The target is an archaeal DUF2383 domain-containing protein: MSDDMIKTLEEIVEAEKAMKTRFQRLAEKADTPEMRALFKELAAEEQNHERELGERLTALRLLRDG

The starting binder is an antibody Fv: VH: EVQLVESGGGLVQPGGSLRLSCAASGYTISGSFMNWVRQAPGKGLEWVGDISGNLDIINYNQNFKDRFTISRDKSKNTAYLQMNSLRAEDTAVYYCAREPDSSSPSIALDYWGQGTLVTVSS VL: DIQMTQSPSSLSASVGDRVTITCRASESISLLGFTDLNWFQQKPGKAPKLLIYSASNLESGVPSRFSGSGSGTDFTLTISSLQPEDFATYYCHQAFRSPPAFGQGTKVEIK

A model of the two together, with the target as the first chain:
Amino acid sequence: MSDDMIKTLEEIVEAEKAMKTRFQRLAEKADTPEMRALFKELAAEEQNHERELGERLTALRLLRDG
Amino acid sequence: EVQLVESGGGLVQPGGSLRLSCAASGYTISGSFMNWVRQAPGKGLEWVGDISGNLDIINYNQNFKDRFTISRDKSKNTAYLQMNSLRAEDTAVYYCAREPDSSSPSIALDYWGQGTLVTVSS
Amino acid sequence: DIQMTQSPSSLSASVGDRVTITCRASESISLLGFTDLNWFQQKPGKAPKLLIYSASNLESGVPSRFSGSGSGTDFTLTISSLQPEDFATYYCHQAFRSPPAFGQGTKVEIK
């Protein structure tokens, strides 16, 4: 696993955090229950992706350093 | 006109608790996030956390997560900051600041209260 | 977490001067056209006041001598002709992703 791959995954995690922040605000501003539910779901999906990738990054860094 | 008024500050001993209020008028707090930001004397601005006005979403600065709790009461158009286990370094002016509602896509802090001073001293 | 570093920490200037303040984010805060970088003015004993939002948009009621620019990690606030009421501390702020963060501030003083 190259350092370039780890850096790319780190950048993806940061993008997931930014999109979560945006979706949370869109859910708050939504004017229909349907759009509110959609944006809440999208924020939750970004958070799950962030968690999943974060766990894999921790494992990858240990292998690199080990 | 949009106004935010903080209250509940004062002098408290270390280990004590205070509850700050941020009363909003001129708009309903539903539809935007409310932020708590603090400023120690002579220091810069530090974000404490934020809360959705209508949803069950609360975000905390991890440095305060175990001691501070953010809540709101839609019927009173008011947000709250509960501070427990207070320390001298928590001495600051505490501001509430709102994010724009659906009239703007930005994530900024367009209206601020005047702040309430919390002093933690023996 | 994203660190926001302002430069300079303080400056002295005369009325009429052009003033430029920079703000550097430790990581990019621009994505797909989103740049939630804001600038605030704060006078002693007062709450901060929003000047610029989304890097370059002037808040309603703010004089046109204020402008913002930048993307990615490097941002500037410019005051084209400093006025007496502009002596204050200026903060940049990112709300692009949690936790949001402020720069340490830049104090603008009269020379």
């Amino acid at each position: 696993m190259s350092d370039d791959m780890i850096k790319t995954l780190e950048e993806i995690v940061e993008a997931e955090k930014a999109m979560k922040t945006r979706f949370q605000r869109l859910a708050e501003k939504a004017d229909t229950p349907e759009m509110r539910a959609l944006f809440k779901e999208l924020a939750a999906e970004e958070q799950n992706h962030e968690r999943e990738l974060g766990e894999r990054l921790t494992a990858l860094r240990l292998l690199r350093d080990g | 006109e949009v106004q935010l008024v903080e209250s509940g500050g004062g002098l408290v001993q270390p280990g004590g608790s205070l509850r700050l209020s941020c009363a909003a008028s001129g708009y309903t707090i539903s539809g935007s996030f409310m932020n708590w930001v603090r400023q120690a004397p002579g220091k810069g601005l530090e974000w404490v956390g934020d809360i959705s006005g209508n949803l069950d979403i609360i975000n905390y600065n991890q440095n305060f997560k175990d001691r501070f709790t953010i809540s709101r009461d839609k019927s009173k158009n008011t947000a709250y900051l509960q501070m427990n286990s207070l320390r001298a370094e928590d001495t600051a002016v505490y501001y509430c600041a709102r994010e724009p509602d659906s009239s703007s896509p930005s994530i900024a802090l367009d209206y601020w209260g005047q702040g309430t001073l919390v002093t933690v001293s023996s | 977490d994203i660190q926001m570093t302002q430069s300079p920490s303080s400056l002295s200037a005369s009325v009429g001067d052009r003033v430029t303040i920079t703000c550097r984010a430790s990581e990019s805060i621009s994505l797909l056209g989103f740049t939630d970088l804001n600038w605030f003015q704060q006078k002693p004993g007062k709450a901060p006041k929003l000047l610029i939002y989304s890097a370059s948009n002037l808040e309603s009621g703010v004089p046109s001598r204020f402008s913002g620019s930048g993307s990615g990690t490097d941002f500037t606030l410019t005051i084209s002709s400093l006025q007496p009421e502009d002596f204050a501390t200026y903060y940049c702020h990112q709300a692009f992703r949690s936790p949001p963060a402020f720069g340490q501030g830049t104090k603008v003083e009269i020379k």

The site is helical and highly charged. The heavy chain meets target Gln24, Arg25, Glu28 and Lys29, while the light chain covers the stretch from Glu14 to Arg22. Numbering is sequential along each chain. All structures and binding outcomes here are computed, and none has been measured.

The first design, heavy-chain Phe33→Ser/Ser106→Trp, is predicted to be strongly unfavorable against the starting Fv, our initial incumbent. Phe33 lay against target Gln24, Arg25 and Glu28, and the Ser106 backbone hydrogen-bonded to target Lys29. The variant has no reliable pose, so either the lost ring or the added bulk could be responsible.

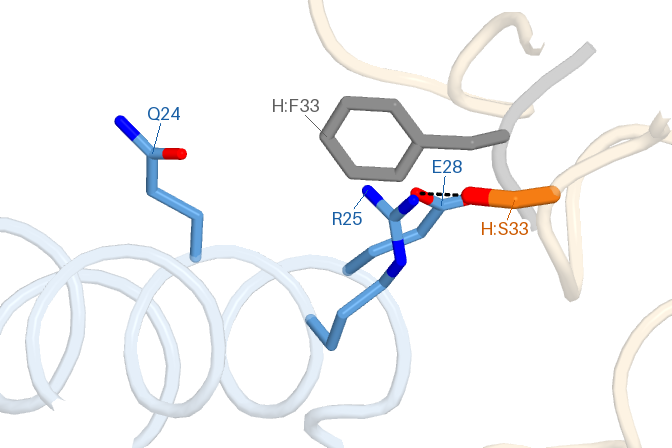
Heavy-chain Phe33→Ser near target Gln24, Arg25 and Glu28, with the old side chain gray, the new one orange and target residues blue. Dashes in these pictures mark polar contacts in a single prediction; the description keeps to bonds found in a majority of the models.

Heavy-chain Pro100→Ser/Ile107→Val seems to hurt predicted binding. The Pro100 backbone bonded to target Lys29, and Ile107 rested on target Arg22 and Arg25. Again the complex cannot be placed with confidence; a floppier CDR-H3 and thinner packing are both plausible causes.

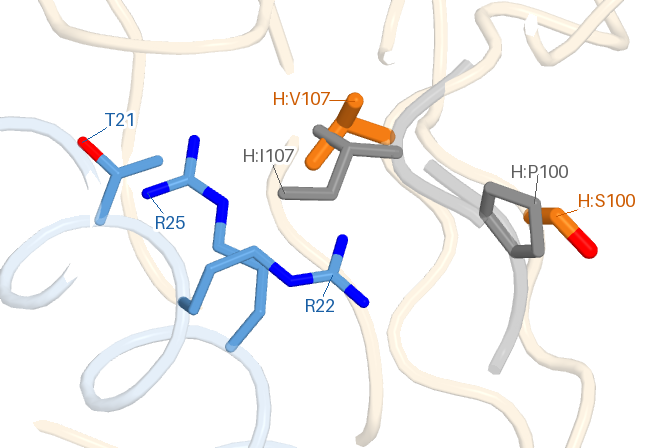
Heavy-chain Pro100→Ser/Ile107→Val, with target Thr21, Arg22 and Arg25.

With heavy-chain Ile57→Val, the modelled hold on the target is essentially unchanged. The shorter side chain only grazes target Gln24, so isoleucine's packing there was probably worth little.

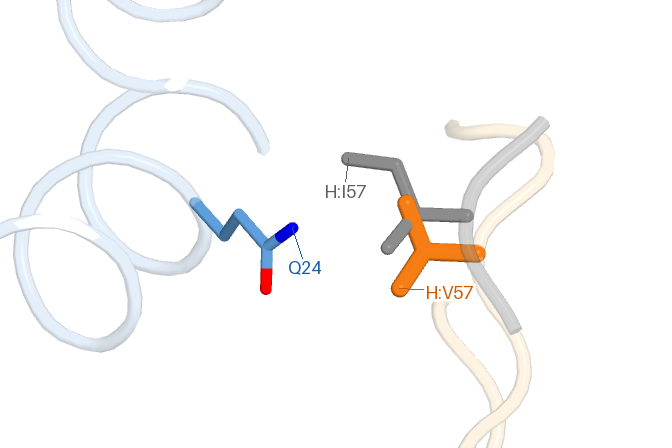
Heavy-chain Ile57→Val beside target Gln24.

Heavy-chain Asp101→Phe brings no real change in predicted engagement. Neither residue makes much contact with target Lys29. Heavy-chain Ser104 and Ser106 lose their backbone bonds to that lysine, apparently at little cost.

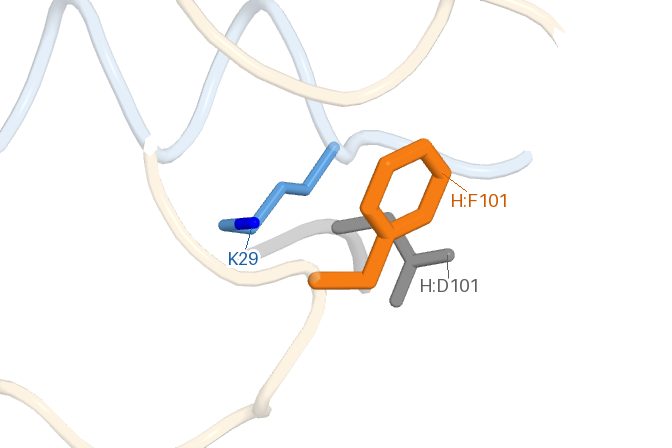
Heavy-chain Asp101→Phe beside target Lys29.

Heavy-chain Ile57→Phe is computed to be favorable and becomes the incumbent. Where isoleucine reached only target Gln24, the ring in CDR-H2 also covers Ala27, Lys40 and Ala43. Small alanines and the aliphatic stem of a lysine make a good bed for an aromatic group, which likely explains the gain.

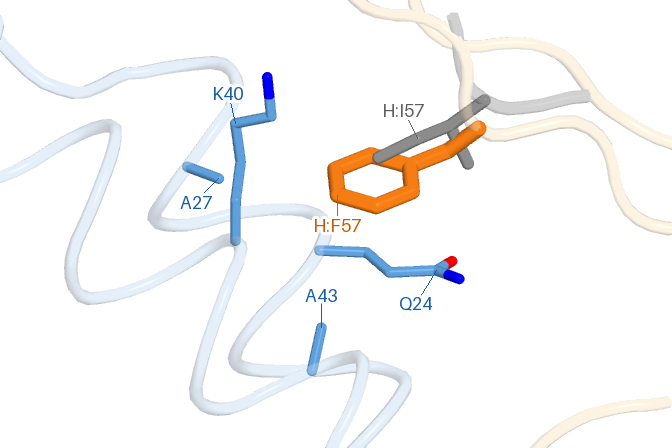
Heavy-chain Ile57→Phe among target Gln24, Ala27, Lys40 and Ala43.

Heavy-chain Phe33→Asp appears to hurt predicted binding badly, leaving no dependable pose. A carboxylate might seem a natural partner for target Arg25, but it gives up the ring's packing and would sit near target Glu28. Heavy-chain Asp50 and Glu99 already pair with that arginine.

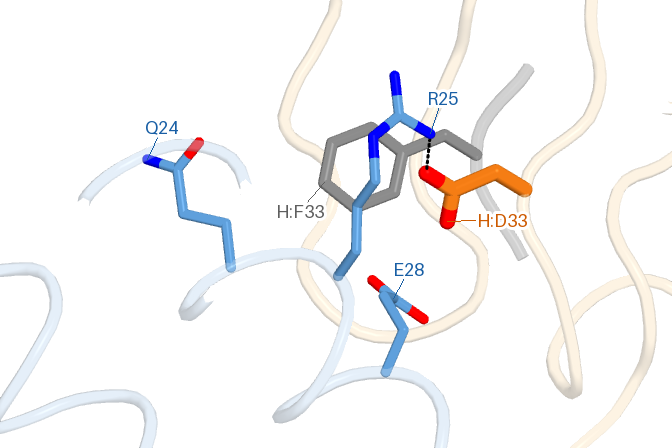
Heavy-chain Phe33→Asp, with target Gln24, Arg25 and Glu28.

With heavy-chain Ser32→His/light-chain Glu27→Tyr, the predicted hold tightens, and both substitutions are carried forward. His32 gives up serine's backbone bond to target Glu28 and hardly contacts it. Tyr27 lies against target Glu14, where Glu27 had brought two negative charges together. Relief of that repulsion is the attractive explanation, although the pair is not separated.

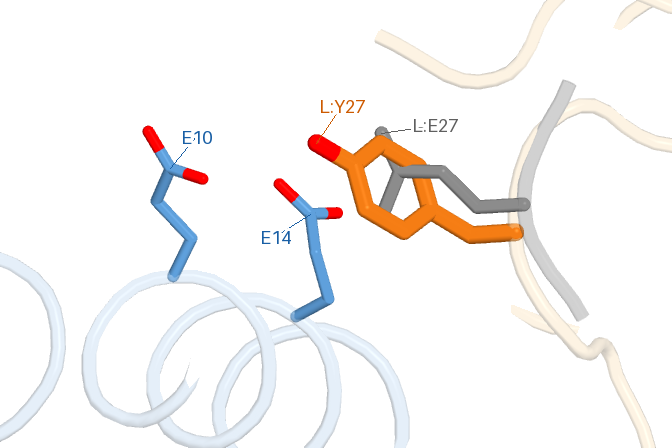
Light-chain Glu27→Tyr near target Glu10 and Glu14.

Heavy-chain Ser30→Arg leaves computed engagement about where it was. Serine merely brushed target Glu28, and arginine ends up near the like charge of target Arg36 without forming a salt bridge.

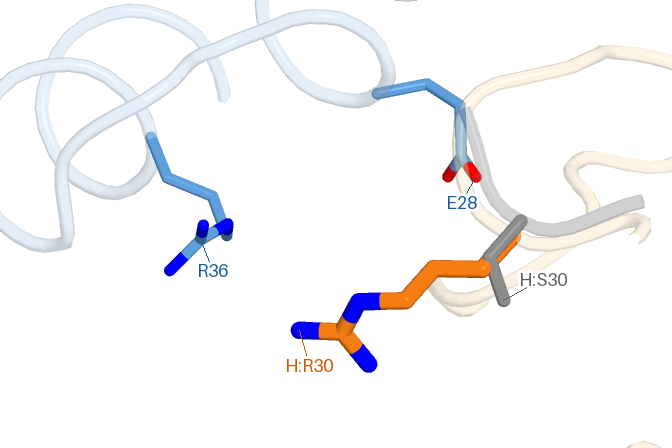
Heavy-chain Ser30→Arg, with target Glu28 and Arg36.

Light-chain Phe34→Glu/Phe96→Tyr has no clear predicted effect. Glu34 trades packing against target Arg22 for a salt bridge, and Tyr96 keeps the contact with target Ala18. Heavy-chain Pro105 and Ile107 lose their contacts with Arg22, so gains and losses may cancel.

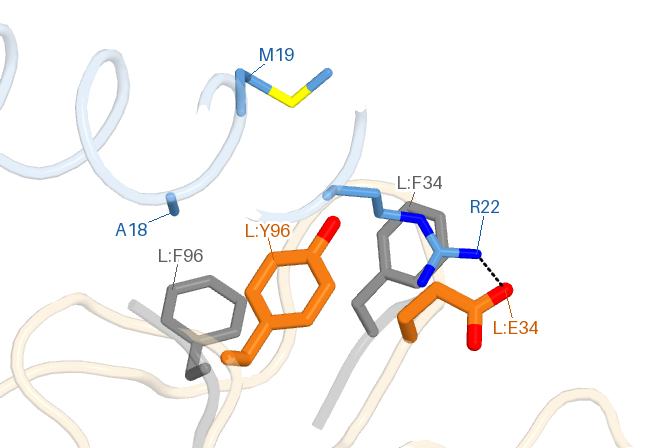
Light-chain Phe34→Glu/Phe96→Tyr, with target Ala18, Met19 and Arg22.

Heavy-chain Gly53→Ser/light-chain Tyr27→Leu looks very damaging to modelled binding. Ser53 keeps the backbone bond to target Glu28 and Leu27 still contacts target Glu14, so the contacts do not explain the size of the loss. The CDR-H2 turn may need glycine, or leucine may be a poor stand-in for the ring.

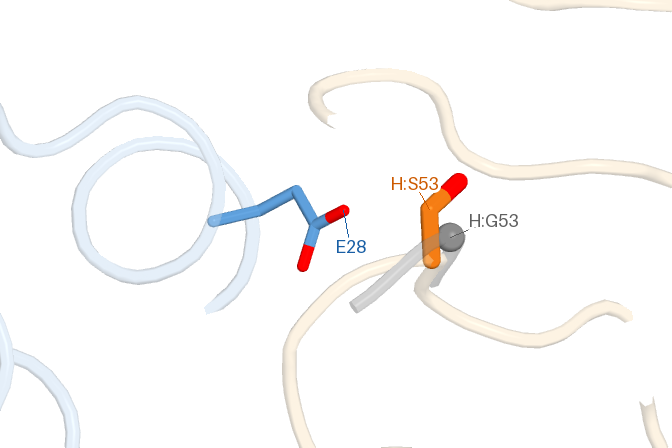
Heavy-chain Gly53→Ser beside target Glu28.

With light-chain Asp36→Leu, the computed hold loosens sharply. The salt bridge to target Arg22 disappears and leucine scarcely reaches the arginine, while CDR-H3 rearranges its contacts with target Lys29. Either the missing charge or the branched hydrophobic replacement could be the trouble.

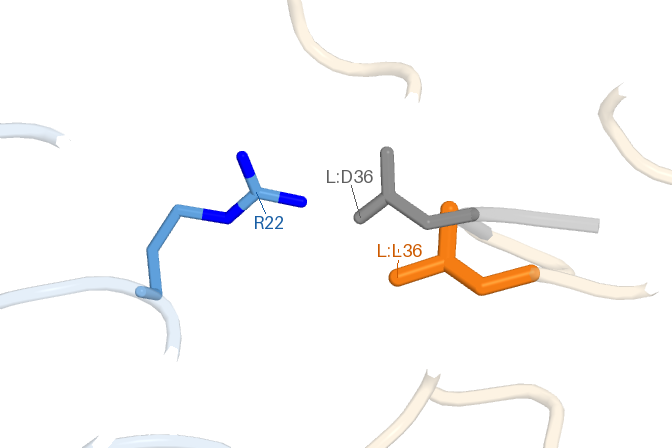
Light-chain Asp36→Leu beside target Arg22.

For predicted engagement, heavy-chain Gly31→Leu/Glu99→Asp is a large loss. Asp99 keeps the salt bridge to target Arg25, but Leu31 forfeits glycine's backbone bond to target Glu28, and heavy-chain Ser52 and Leu55 also lose contacts there. Crowding around Glu28 is a reasonable suspicion, though the shorter acid may contribute.

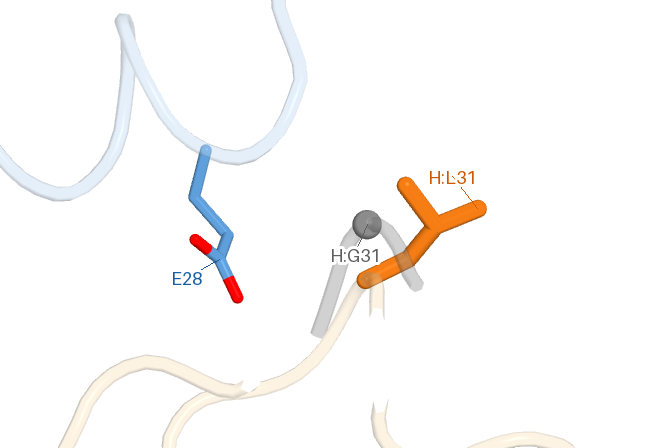
Heavy-chain Gly31→Leu beside target Glu28.

Heavy-chain Phe33→Val/Phe57→Tyr is predicted to be unfavorable. Val33 retains only target Arg25, and Tyr57 only target Gln24, losing Ala27 and Lys40. Both packing patches shrink, so the loss cannot be assigned to one substitution.

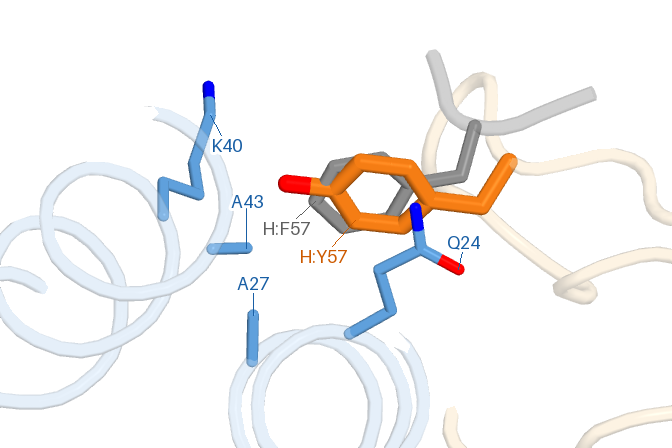
Heavy-chain Phe57→Tyr, with target Gln24, Ala27, Lys40 and Ala43.

Light-chain Arg97→Asn seems to help predicted binding and joins the incumbent. Arginine formed a salt bridge with target Glu14 but also lay against the positive Lys17. Asparagine hydrogen-bonds to both the side chain and backbone of Glu14, while staying in contact with target Lys17 and Ala18. A compact neutral amide probably suits this mixed-charge patch better. Heavy-chain Asp101 also gains a salt bridge to target Lys29.

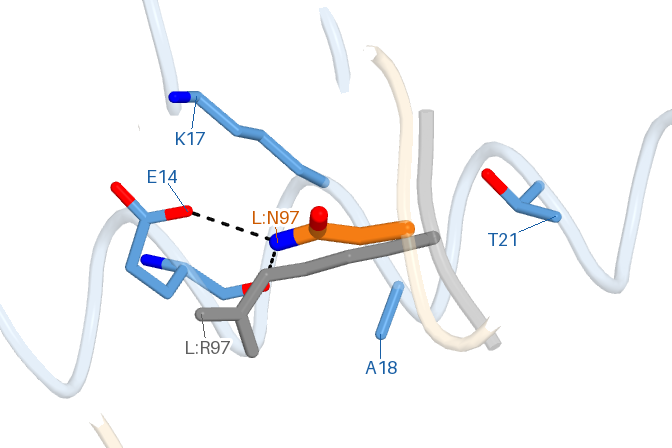
Light-chain Arg97→Asn among target Glu14, Lys17, Ala18 and Thr21.

With light-chain Asp36→Gly, the modelled hold is about the same, although glycine makes no lasting contact with the target. The salt bridge to target Arg22 is therefore apparently dispensable in this incumbent. That suggests the earlier leucine suffered from its bulk or hydrophobicity more than from the missing charge.

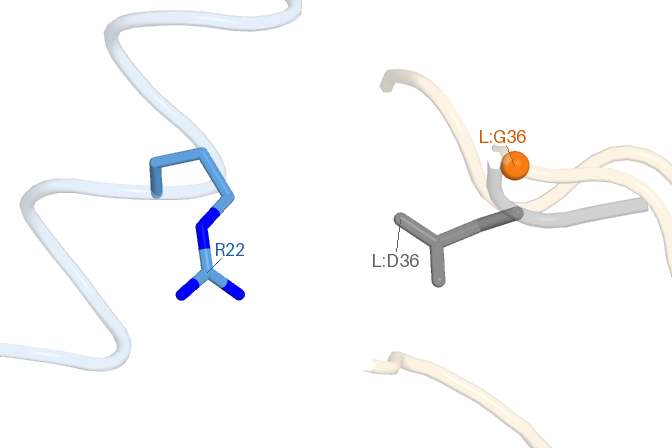
Light-chain Asp36→Gly beside target Arg22.

Heavy-chain Leu55→Asp/light-chain Asn97→Leu gives a large drop in computed engagement. Asp55 gains salt bridges to target Arg36 and Lys40, but loses leucine's contact with Ala27 and sits close to the like-charged Glu28. Leu97 still touches target Glu14, without the hydrogen bonds or the packing against Lys17 and Ala18. Whichever matters more, the new salt bridges do not compensate.

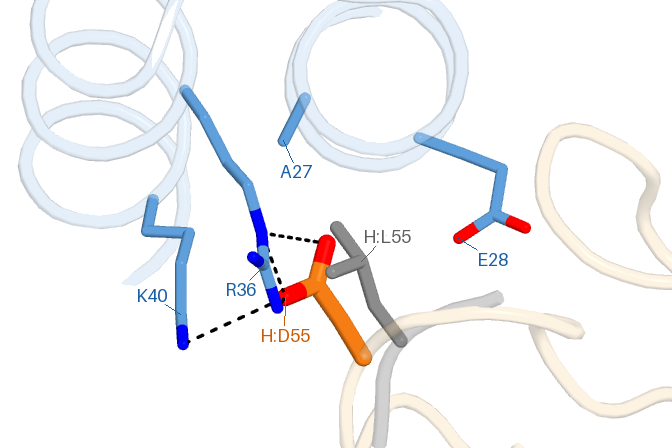
Heavy-chain Leu55→Asp among target Ala27, Glu28, Arg36 and Lys40.

Light-chain Leu31→His is predicted to have little effect. Histidine keeps the contact with target Ala15 and drops the one with Met19, which thus seems to contribute little.

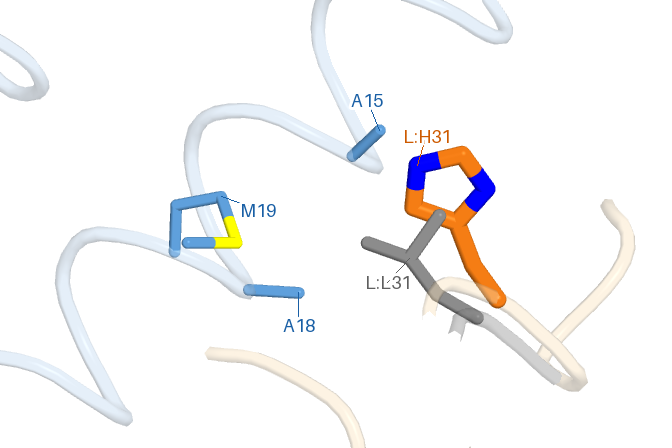
Light-chain Leu31→His, with target Ala15, Ala18 and Met19.

The best design overall carries heavy-chain Ser32→His/Ile57→Phe and light-chain Glu27→Tyr/Arg97→Asn, and is predicted to bind far better than the starting Fv: VH: EVQLVESGGGLVQPGGSLRLSCAASGYTISGHFMNWVRQAPGKGLEWVGDISGNLDFINYNQNFKDRFTISRDKSKNTAYLQMNSLRAEDTAVYYCAREPDSSSPSIALDYWGQGTLVTVSS VL: DIQMTQSPSSLSASVGDRVTITCRASYSISLLGFTDLNWFQQKPGKAPKLLIYSASNLESGVPSRFSGSGSGTDFTLTISSLQPEDFATYYCHQAFNSPPAFGQGTKVEIK

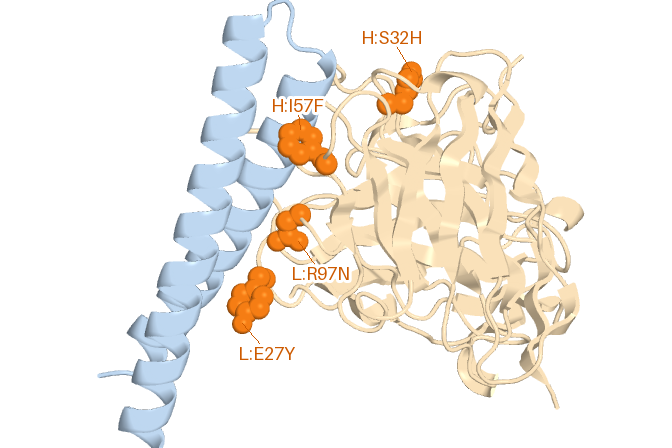
The final complex, with the target pale blue, the binder pale orange and the side chains that differ from the start as orange spheres.

On the heavy-chain side, the predictions favor phenylalanine at position 33, over target Gln24 and Arg25, and at position 57, over Gln24, Ala27 and Lys40. Around these rings, the best model keeps heavy-chain Asp50 and Glu99 paired with target Arg25, and Gly31, Gly53, Asn54 and Leu55 bonded through their backbones to target Glu28.

On the light-chain side, they favor neutral residues that can hydrogen-bond near target Glu14. Asn97 bonds to it directly, and in the final model Tyr27 spreads across target Lys7, Glu10, Glu11 and Glu14, with a hydrogen bond to Glu10.

The predictions argue against small or acidic residues at heavy-chain 33 and against leucine at light-chain 36. Less certainly, since these changes came in pairs, they discourage enlarging heavy-chain Gly31 or Gly53, or disturbing Leu55, Pro100 or Ile107. Charged as this target is, the models give little reward for extra salt bridges and seem to prefer close packing and well-placed hydrogen bonds.